User: The target is an ASCH domain-containing protein from Alphaproteobacteria: MVAYNFKPRFVEPIALGAKAQTIRAHRGITNQGRHARPGEPLQLYTGMRTRHCKLIGRTTCESVDRIVLTLPSLAQRPSVILTNSAGTVIEDTDDPGKLDAFARRDGFRDFDDMAAFWRAEHPDVWVFSGVVIRWPPFQNLDALDPARAA

The starting design is a 72-residue minibinder: SFPRSRYASPRELFRNYPELDEATRRGLIRPFRELARQRGVEAELERALDRSPEAGAAAMRRLYDRAEAEAQ

Computed backbone of the complex, before any changes:
């Protein structure tokens, strides 16, 4: 079982099934633990390690793919490269329509929204290398009810 | 060990280019192919990339430095 924390903006998209993946930095065996593997239970939280900790939902890891996200600063096009666990490149794109679709699967309005979020969170990051952890979409409307989530 | 996740500057990537894994190299090269094409020097970049990782990194570094200076 692996737990993942989410910023408040992602609670609703996750609880409504619009966001069924997360992008994370590479991990070793550390105090953060390892990433999930396909078939493992996931616990999705907001406010982890605070008194406001709330469970958004429980699900199962469906896949873990390698991502290289490139966000250039000199007006070149951004790109996403996804490689599955077998080493097969399953996506390699700088196409605006495909980037928008990827961003929407990650719970953003479009790729511009995702890029703005990433640049705000990680100033000066030109290349990000990590994983995309995916789960089957689910709904948990109780997580959106303040009386029940509290 | 495991791959590094965040690269703040392409100069950091150029310095480490021979040791980067293939997926990271692929992500880095794409914007430089685009830049080289716009400047009519794509063949020069491709020859450098074919010659060695060090030559490829040097060619991308030169393109980056010029583009950065022109953006000022």
């Amino acid at each position: 079982m692996v737990a993942y924390n989410f910023k408040p903006r992602f609670v609703e998209p996750i609880a409504l099934g619009a966001k069924a993946q997360t992008i994370r930095a590479h991990r070793g065996i550390t105090n953060q633990g390892r990433h999930a593997r396909p078939g493992e239970p996931l616990q999705l939280y907001t406010g982890m390690r605070t008194r406001h900790c709330k469970l958004i939902g429980r699900t199962t890891c469906e896949s873990v793919d390698r991502i290289v996200l490139t966000l250039p600063s000199l007006a070149q096009r951004p790109s996403v490269i996804l490689t599955n666990s077998a080493g097969t490149v399953i996506e390699d794109t700088d196409d605006p329509g495909k980037l928008d679709a990827f961003a929407r699967r990650d719970g953003f309005r479009d790729f511009d929204d995702m890029a703005a979020f990433w640049r705000a969170e990680h100033p000066d990051v030109w290349v990000f290398s990590g994983v995309v952890i995916r789960w089957p979409p689910f709904q948990n409307l109780d997580a959106l009810d303040p009386a029940r989530a509290a | 060990s495991f791959p590094r996740s965040r690269y703040a500057s392409p100069r950091e990537l150029f310095r480490n280019y021979p040791e980067l894994d293939e997926a990271t190299r692929r992500g880095l090269i794409r914007p430089f192919r685009e830049l080289a094409r716009q400047r009519g020097v794509e063949a020069e970049l491709e020859r450098a990339l074919d010659r060695s990782p060090e030559a490829g990194a040097a060619a991308m570094r030169r393109l980056y430095d010029r583009a950065e200076a022109e953006a000022q």

Where do they meet?

Reply: The binder's second helix lies across target strands bearing Arg66, Thr70, Ile81 and Asp92, and reaches a loop bearing Gln76 and Arg77. Other binder residues gather around target Trp126 and Val127. All structures and binding outcomes here are predicted rather than measured.

User: Binder Arg30, in helix 2, forms a salt bridge with target Asp92, hydrogen-bonds to the Thr93 backbone and touches Ser79 and Asp94. What does R30N do?

Reply: It is predicted to bind far worse, so the starting design remains the incumbent. No reliable complex emerges. Short, neutral asparagine probably cannot replace the charge pairing.

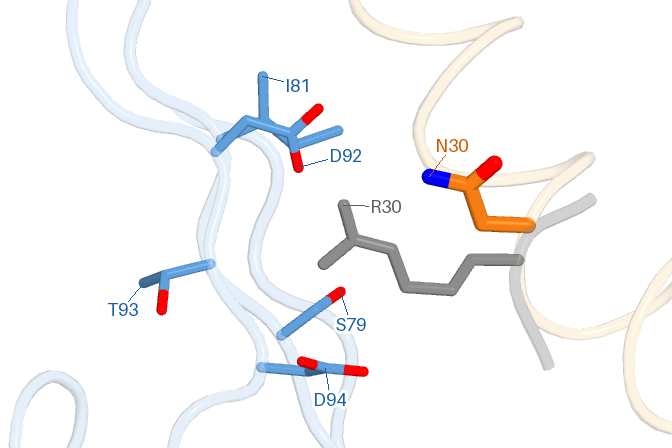
R30N is shown with the old side chain gray, the new one orange, and target residues including Ser79, Asp92 and Thr93 blue. These views use one predicted model apiece and draw its polar contacts as dashes; a bond that most other predictions lack is treated as absent in the text.

User: What about Q38E? Binder Gln38, in the same helix, has no consistent target contact.

Reply: The substitution is predicted to be neutral and is not kept. Glu38 only grazes target Gln76, and binder Arg30 gains a salt bridge with target Asp94, to no evident benefit.

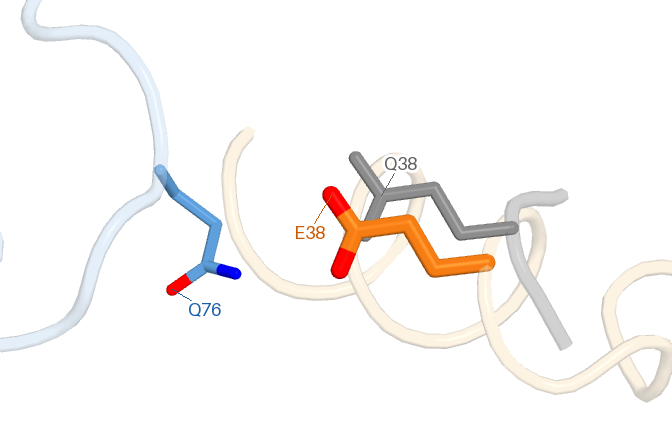
Q38E is shown beside target Gln76.

User: Binder Arg26, also in helix 2, rests on target Ile81 and pairs with Asp92. How does R26E fare?

Reply: The calculation strongly disfavors it, and the incumbent stays. The mutant has no dependable placement, plausibly because glutamate repels the aspartate that arginine attracts.

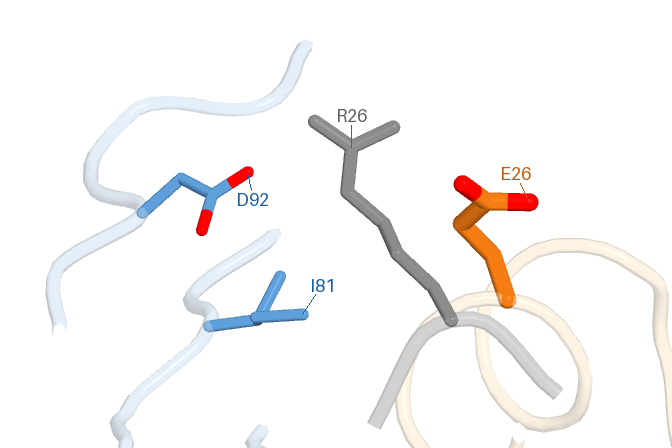
R26E is shown with target Ile81 and Asp92.

User: And Y7L, where a binder loop tyrosine brushes target Val125 and Val127?

Reply: It is expected to hurt and is dropped. Leu7 settles against target Val127, while binder Glu34 loses its salt bridge to target Arg77 and binder Arg37 no longer sits near that arginine. These shifts do not clearly explain the result.

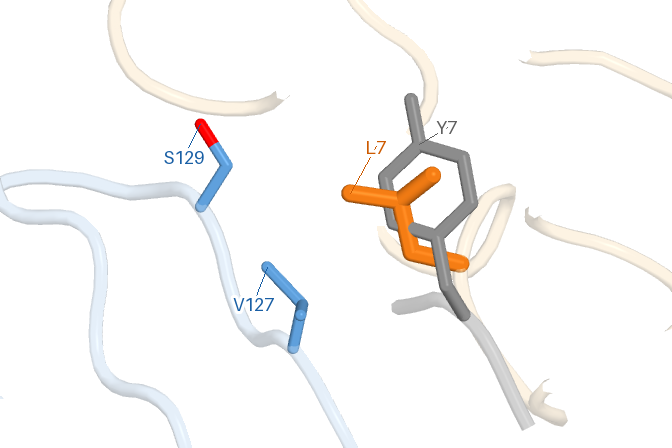
Y7L appears with target Val127 and Ser129.

User: Binder Leu35, in helix 2, just reaches target Gln76. What happens with L35I?

Reply: This mutant is predicted to bind better and becomes the incumbent. Ile35 makes fuller contact with target Gln76, so its branching may fit the loop more snugly. Here too, target Arg77 loses its salt bridge with binder Glu34 and its proximity to binder Arg37, suggesting that this bridge is dispensable.

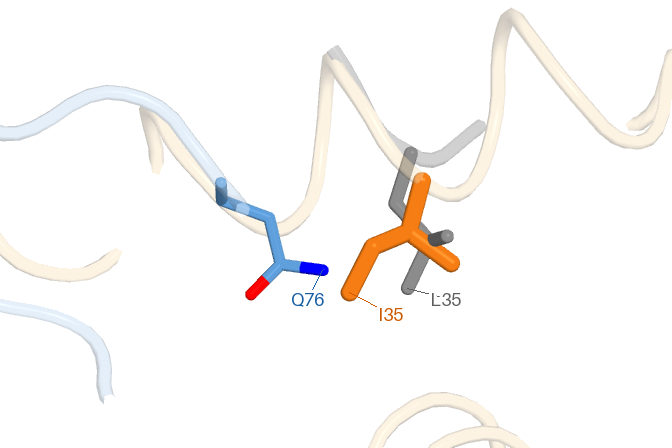
L35I is shown beside target Gln76.

User: Neighboring binder Glu34 touches target Gln76 and hydrogen-bonds to the Arg77 backbone. What does E34R do?

Reply: It is predicted to be highly deleterious and is not adopted. No convincing complex forms. Arginine probably forfeits the hydrogen bond while bringing positive charge toward target Arg77.

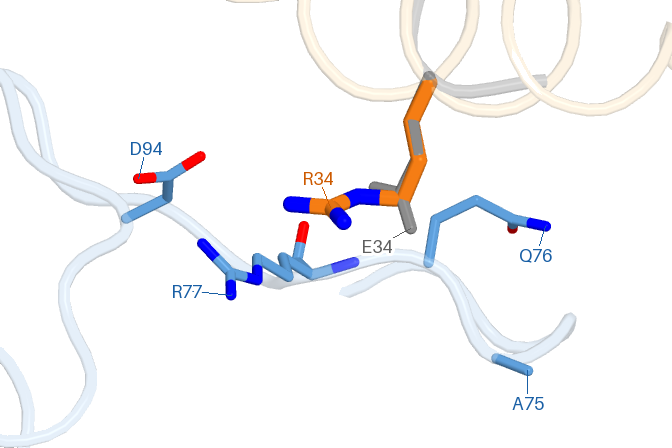
E34R is overlaid on the earlier design's pose, near target Gln76, Arg77 and Asp94.

User: Binder Pro10, in helix 1, lies against target Trp126. How about P10M?

Reply: Predicted binding is greatly diminished, so proline stays. The mutant's placement is uncertain. Proline's compact ring may both suit the flat indole and shape the local backbone in a way flexible methionine cannot.

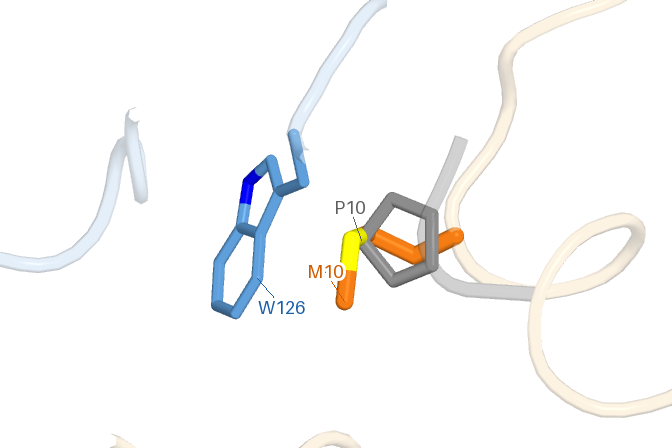
P10M is overlaid on the earlier design's pose, beside target Trp126.

User: Binder Ala23, in helix 2, lightly touches target Arg66, Val68 and Ile81. What comes of A23I?

Reply: It is predicted to boost binding and joins L35I in the incumbent. Ile23 presses against those same residues, likely burying hydrophobic strand surface that alanine leaves open. Binder Arg37 also returns to the vicinity of target Arg77.

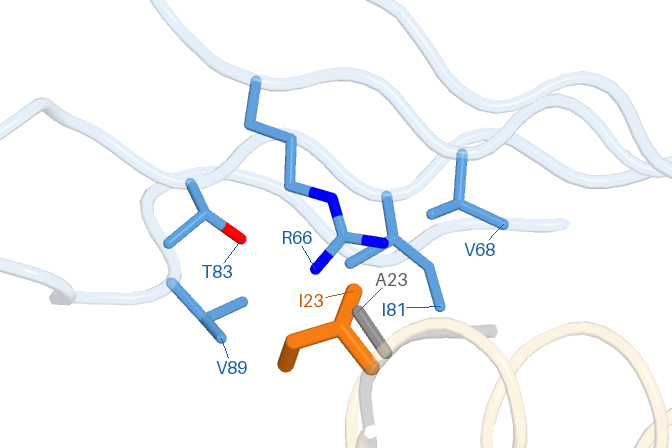
A23I appears with target Arg66, Val68 and Ile81.

User: Binder Glu34 still meets target Gln76 and the Arg77 backbone. How does E34R fare in this background?

Reply: It is again strongly disfavored by the calculation and left out. Arg34 forms a salt bridge with target Asp94 but lies against positively charged Arg77. The binder gains contacts near its N-terminus, while its Leu13 leaves target Val127 and its Ile23 leaves target Val68 and Ile81. Repulsion may be displacing the binder.

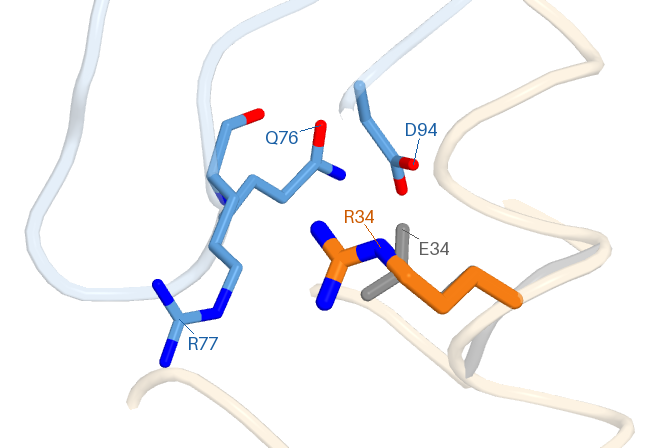
E34R is shown near target Gln76, Arg77 and Asp94, with the old binder overlaid on the new pose.

User: Binder Arg30 still pairs with target Asp92 and contacts Ser79, Asp94 and the Thr93 backbone. What about R30K?

Reply: Predicted binding is about the same, and arginine is retained. Lys30 keeps the Asp92 salt bridge and Ser79 contact without the others. Set beside R30N, this suggests that a long, positive side chain matters more than the backbone hydrogen bond.

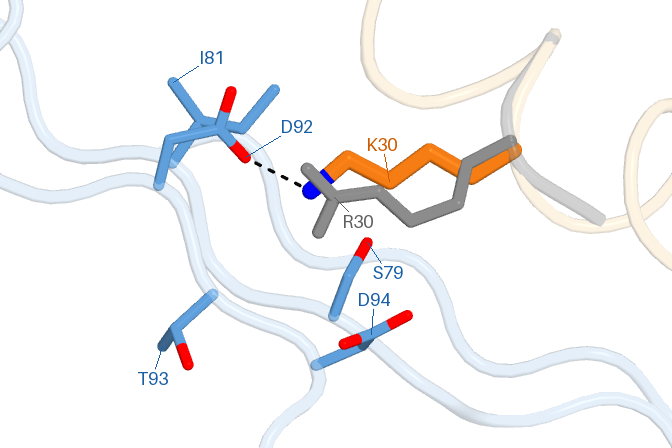
R30K is shown with target Ser79, Asp92, Thr93 and Asp94.

User: In the incumbent, loop residue Arg6 skims target His122, Val127 and Phe128. What does R6M do?

Reply: It is expected neither to help nor to hurt, so the incumbent stands. Met6 nestles against target His122, Val125 and Phe128, showing that added contact need not improve a prediction.

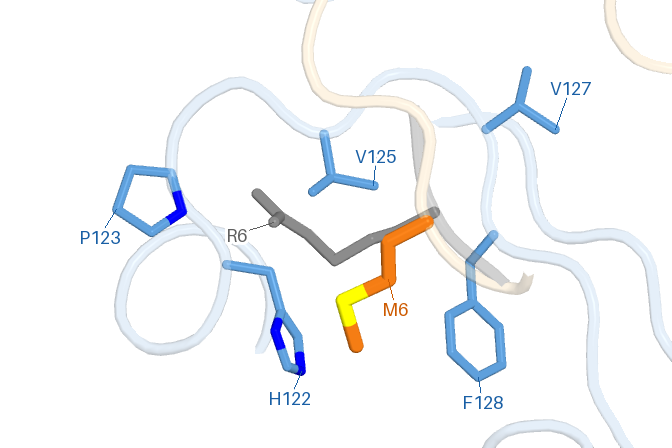
R6M appears with target His122, Val125 and Phe128.

User: Suppose L13A, I23V and E34R come together. Binder Leu13, in helix 1, touches target Val127; binder Ile23 covers target Arg66, Val68 and Ile81; and binder Glu34 meets target Gln76 and the Arg77 backbone.

Reply: That mutant is predicted to bind far worse and is discarded. Ala13 has no stable contact, Val23 keeps target Val68 and Ile81, and Arg34 abuts target Arg77. Binder Pro31 also loses target Thr70 and Trp126. E34R is the likeliest cause, given its effect alone.

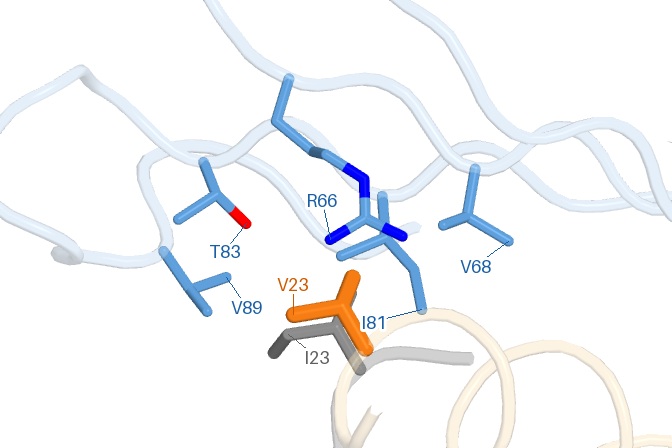
I23V, from this combination, is shown with target Arg66, Val68 and Ile81.

User: What if L13A and I23V, from those same starting contacts, accompany R6S, replacing the binder arginine that skims target His122, Val127 and Phe128?

Reply: The calculation favors this combination, which becomes the incumbent. Ser6 contacts target Val125, Ala13 grazes target Val127, and Val23 holds target Val68 and Ile81. Binder Pro3, Ser5 and Thr24 gain contacts with target His26, Phe128 and Val127, respectively. Smaller side chains may let the binder settle closer, though no single substitution can be credited.

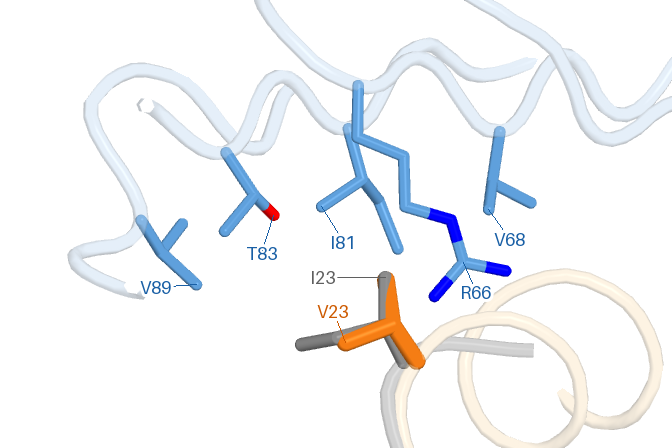
I23V, here accompanying R6S and L13A, is shown with target Arg66, Val68 and Ile81.

User: How about L28P, R30A and Y64E? Binder Leu28, in helix 2, touches target Val127; binder Arg30 now bonds with target Ser79 and Asp92; and binder Tyr64, in helix 4, rests on target Trp126.

Reply: Together they are expected to hurt badly, and none is kept. No trustworthy arrangement emerges. Proline could distort the helix, alanine removes the salt bridge, and glutamate puts charge beside an aromatic ring, but their effects cannot be separated.

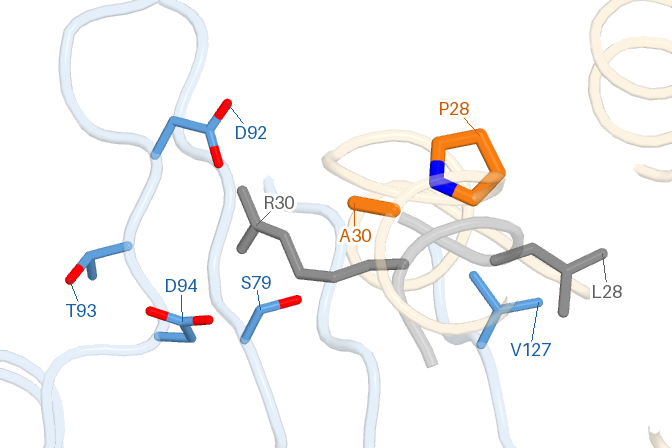
R30A and L28P are overlaid on the earlier design's pose, near target Ser79, Asp92 and Val127.

User: And S6M, A8H and R30L? Binder loop residue Ser6 contacts target Val125, binder Ala8 brushes target Asp124 and Val125, and binder Arg30 engages target Ser79 and Asp92.

Reply: The set is predicted to be severely deleterious, leaving the incumbent unchanged. The binder cannot be placed reliably. Loss of the positive charge at position 30 would fit the other mutants there, although the loop substitutions may contribute.

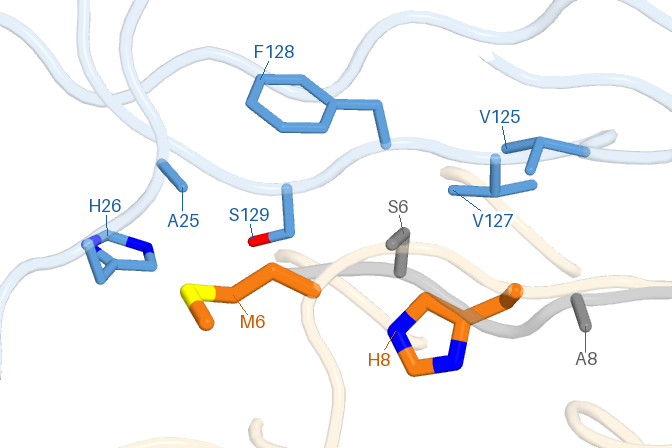
S6M and A8H appear with target His26, Val125, Val127 and Phe128.

User: Binder Phe32, in helix 2, leans on target Trp126. What does F32S do?

Reply: It is predicted to diminish binding sharply and is rejected. Ser32 makes no lasting contact. Binder Tyr7 gains backbone hydrogen bonds with target Trp126 and Val127, but binder Ser6 loses target Val125, and binder Val23 loses target Val68 and Ile81. The aromatic ring probably helps seat the whole binder.

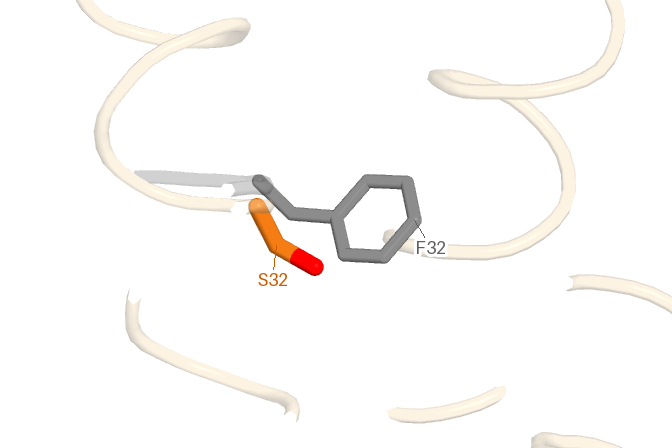
F32S is shown with the old binder overlaid on the new pose and no target residue near enough to draw.

User: Binder Gly27, in helix 2, hydrogen-bonds through its backbone to target Thr70. What about G27Y?

Reply: The mutant is predicted to bind much worse, so glycine remains. No well-defined complex results, presumably because tyrosine has no room where the helix approaches the strand so closely.

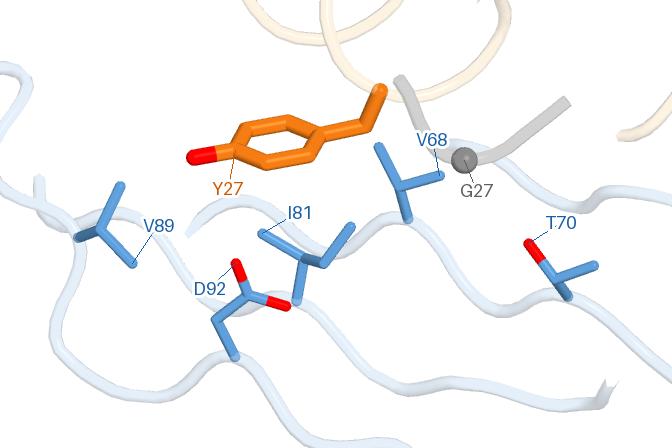
G27Y is shown with target Val68, Thr70 and Ile81.

User: Which design comes out best overall?

Reply: The incumbent carrying R6S, L13A, A23V and L35I, which is predicted to bind far better than the start: SFPRSSYASPREAFRNYPELDEVTRRGLIRPFREIARQRGVEAELERALDRSPEAGAAAMRRLYDRAEAEAQ

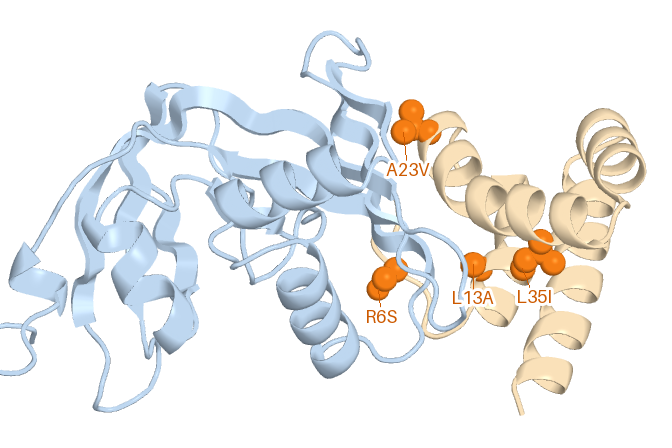
The final complex is shown with the target pale blue, the binder pale orange, and side chains that differ from the start as orange spheres.

User: What does this target want from a binder?

Reply: The predictions favor a helix that presents long, positive side chains to target Asp92: arginine at binder position 26, and arginine or lysine at 30. They favor glycine at 27 against target Thr70, a branched hydrophobic residue at 23 over target Val68 and Ile81, and isoleucine at 35 beside target Gln76. Glutamate at 34 suits the backbone of target Arg77.

Around target Trp126, they favor the rings of binder Pro10 and Phe32; binder Pro31 and Tyr64 also sit there, but neither is changed alone. Small residues at binder positions 6 and 13 are favored as a set with Val23.

The calculation disfavors negative charge facing target Asp92, a neutral residue at binder position 30, arginine at 34, bulk at 27, leucine at 7, and removal of the rings at 10 or 32.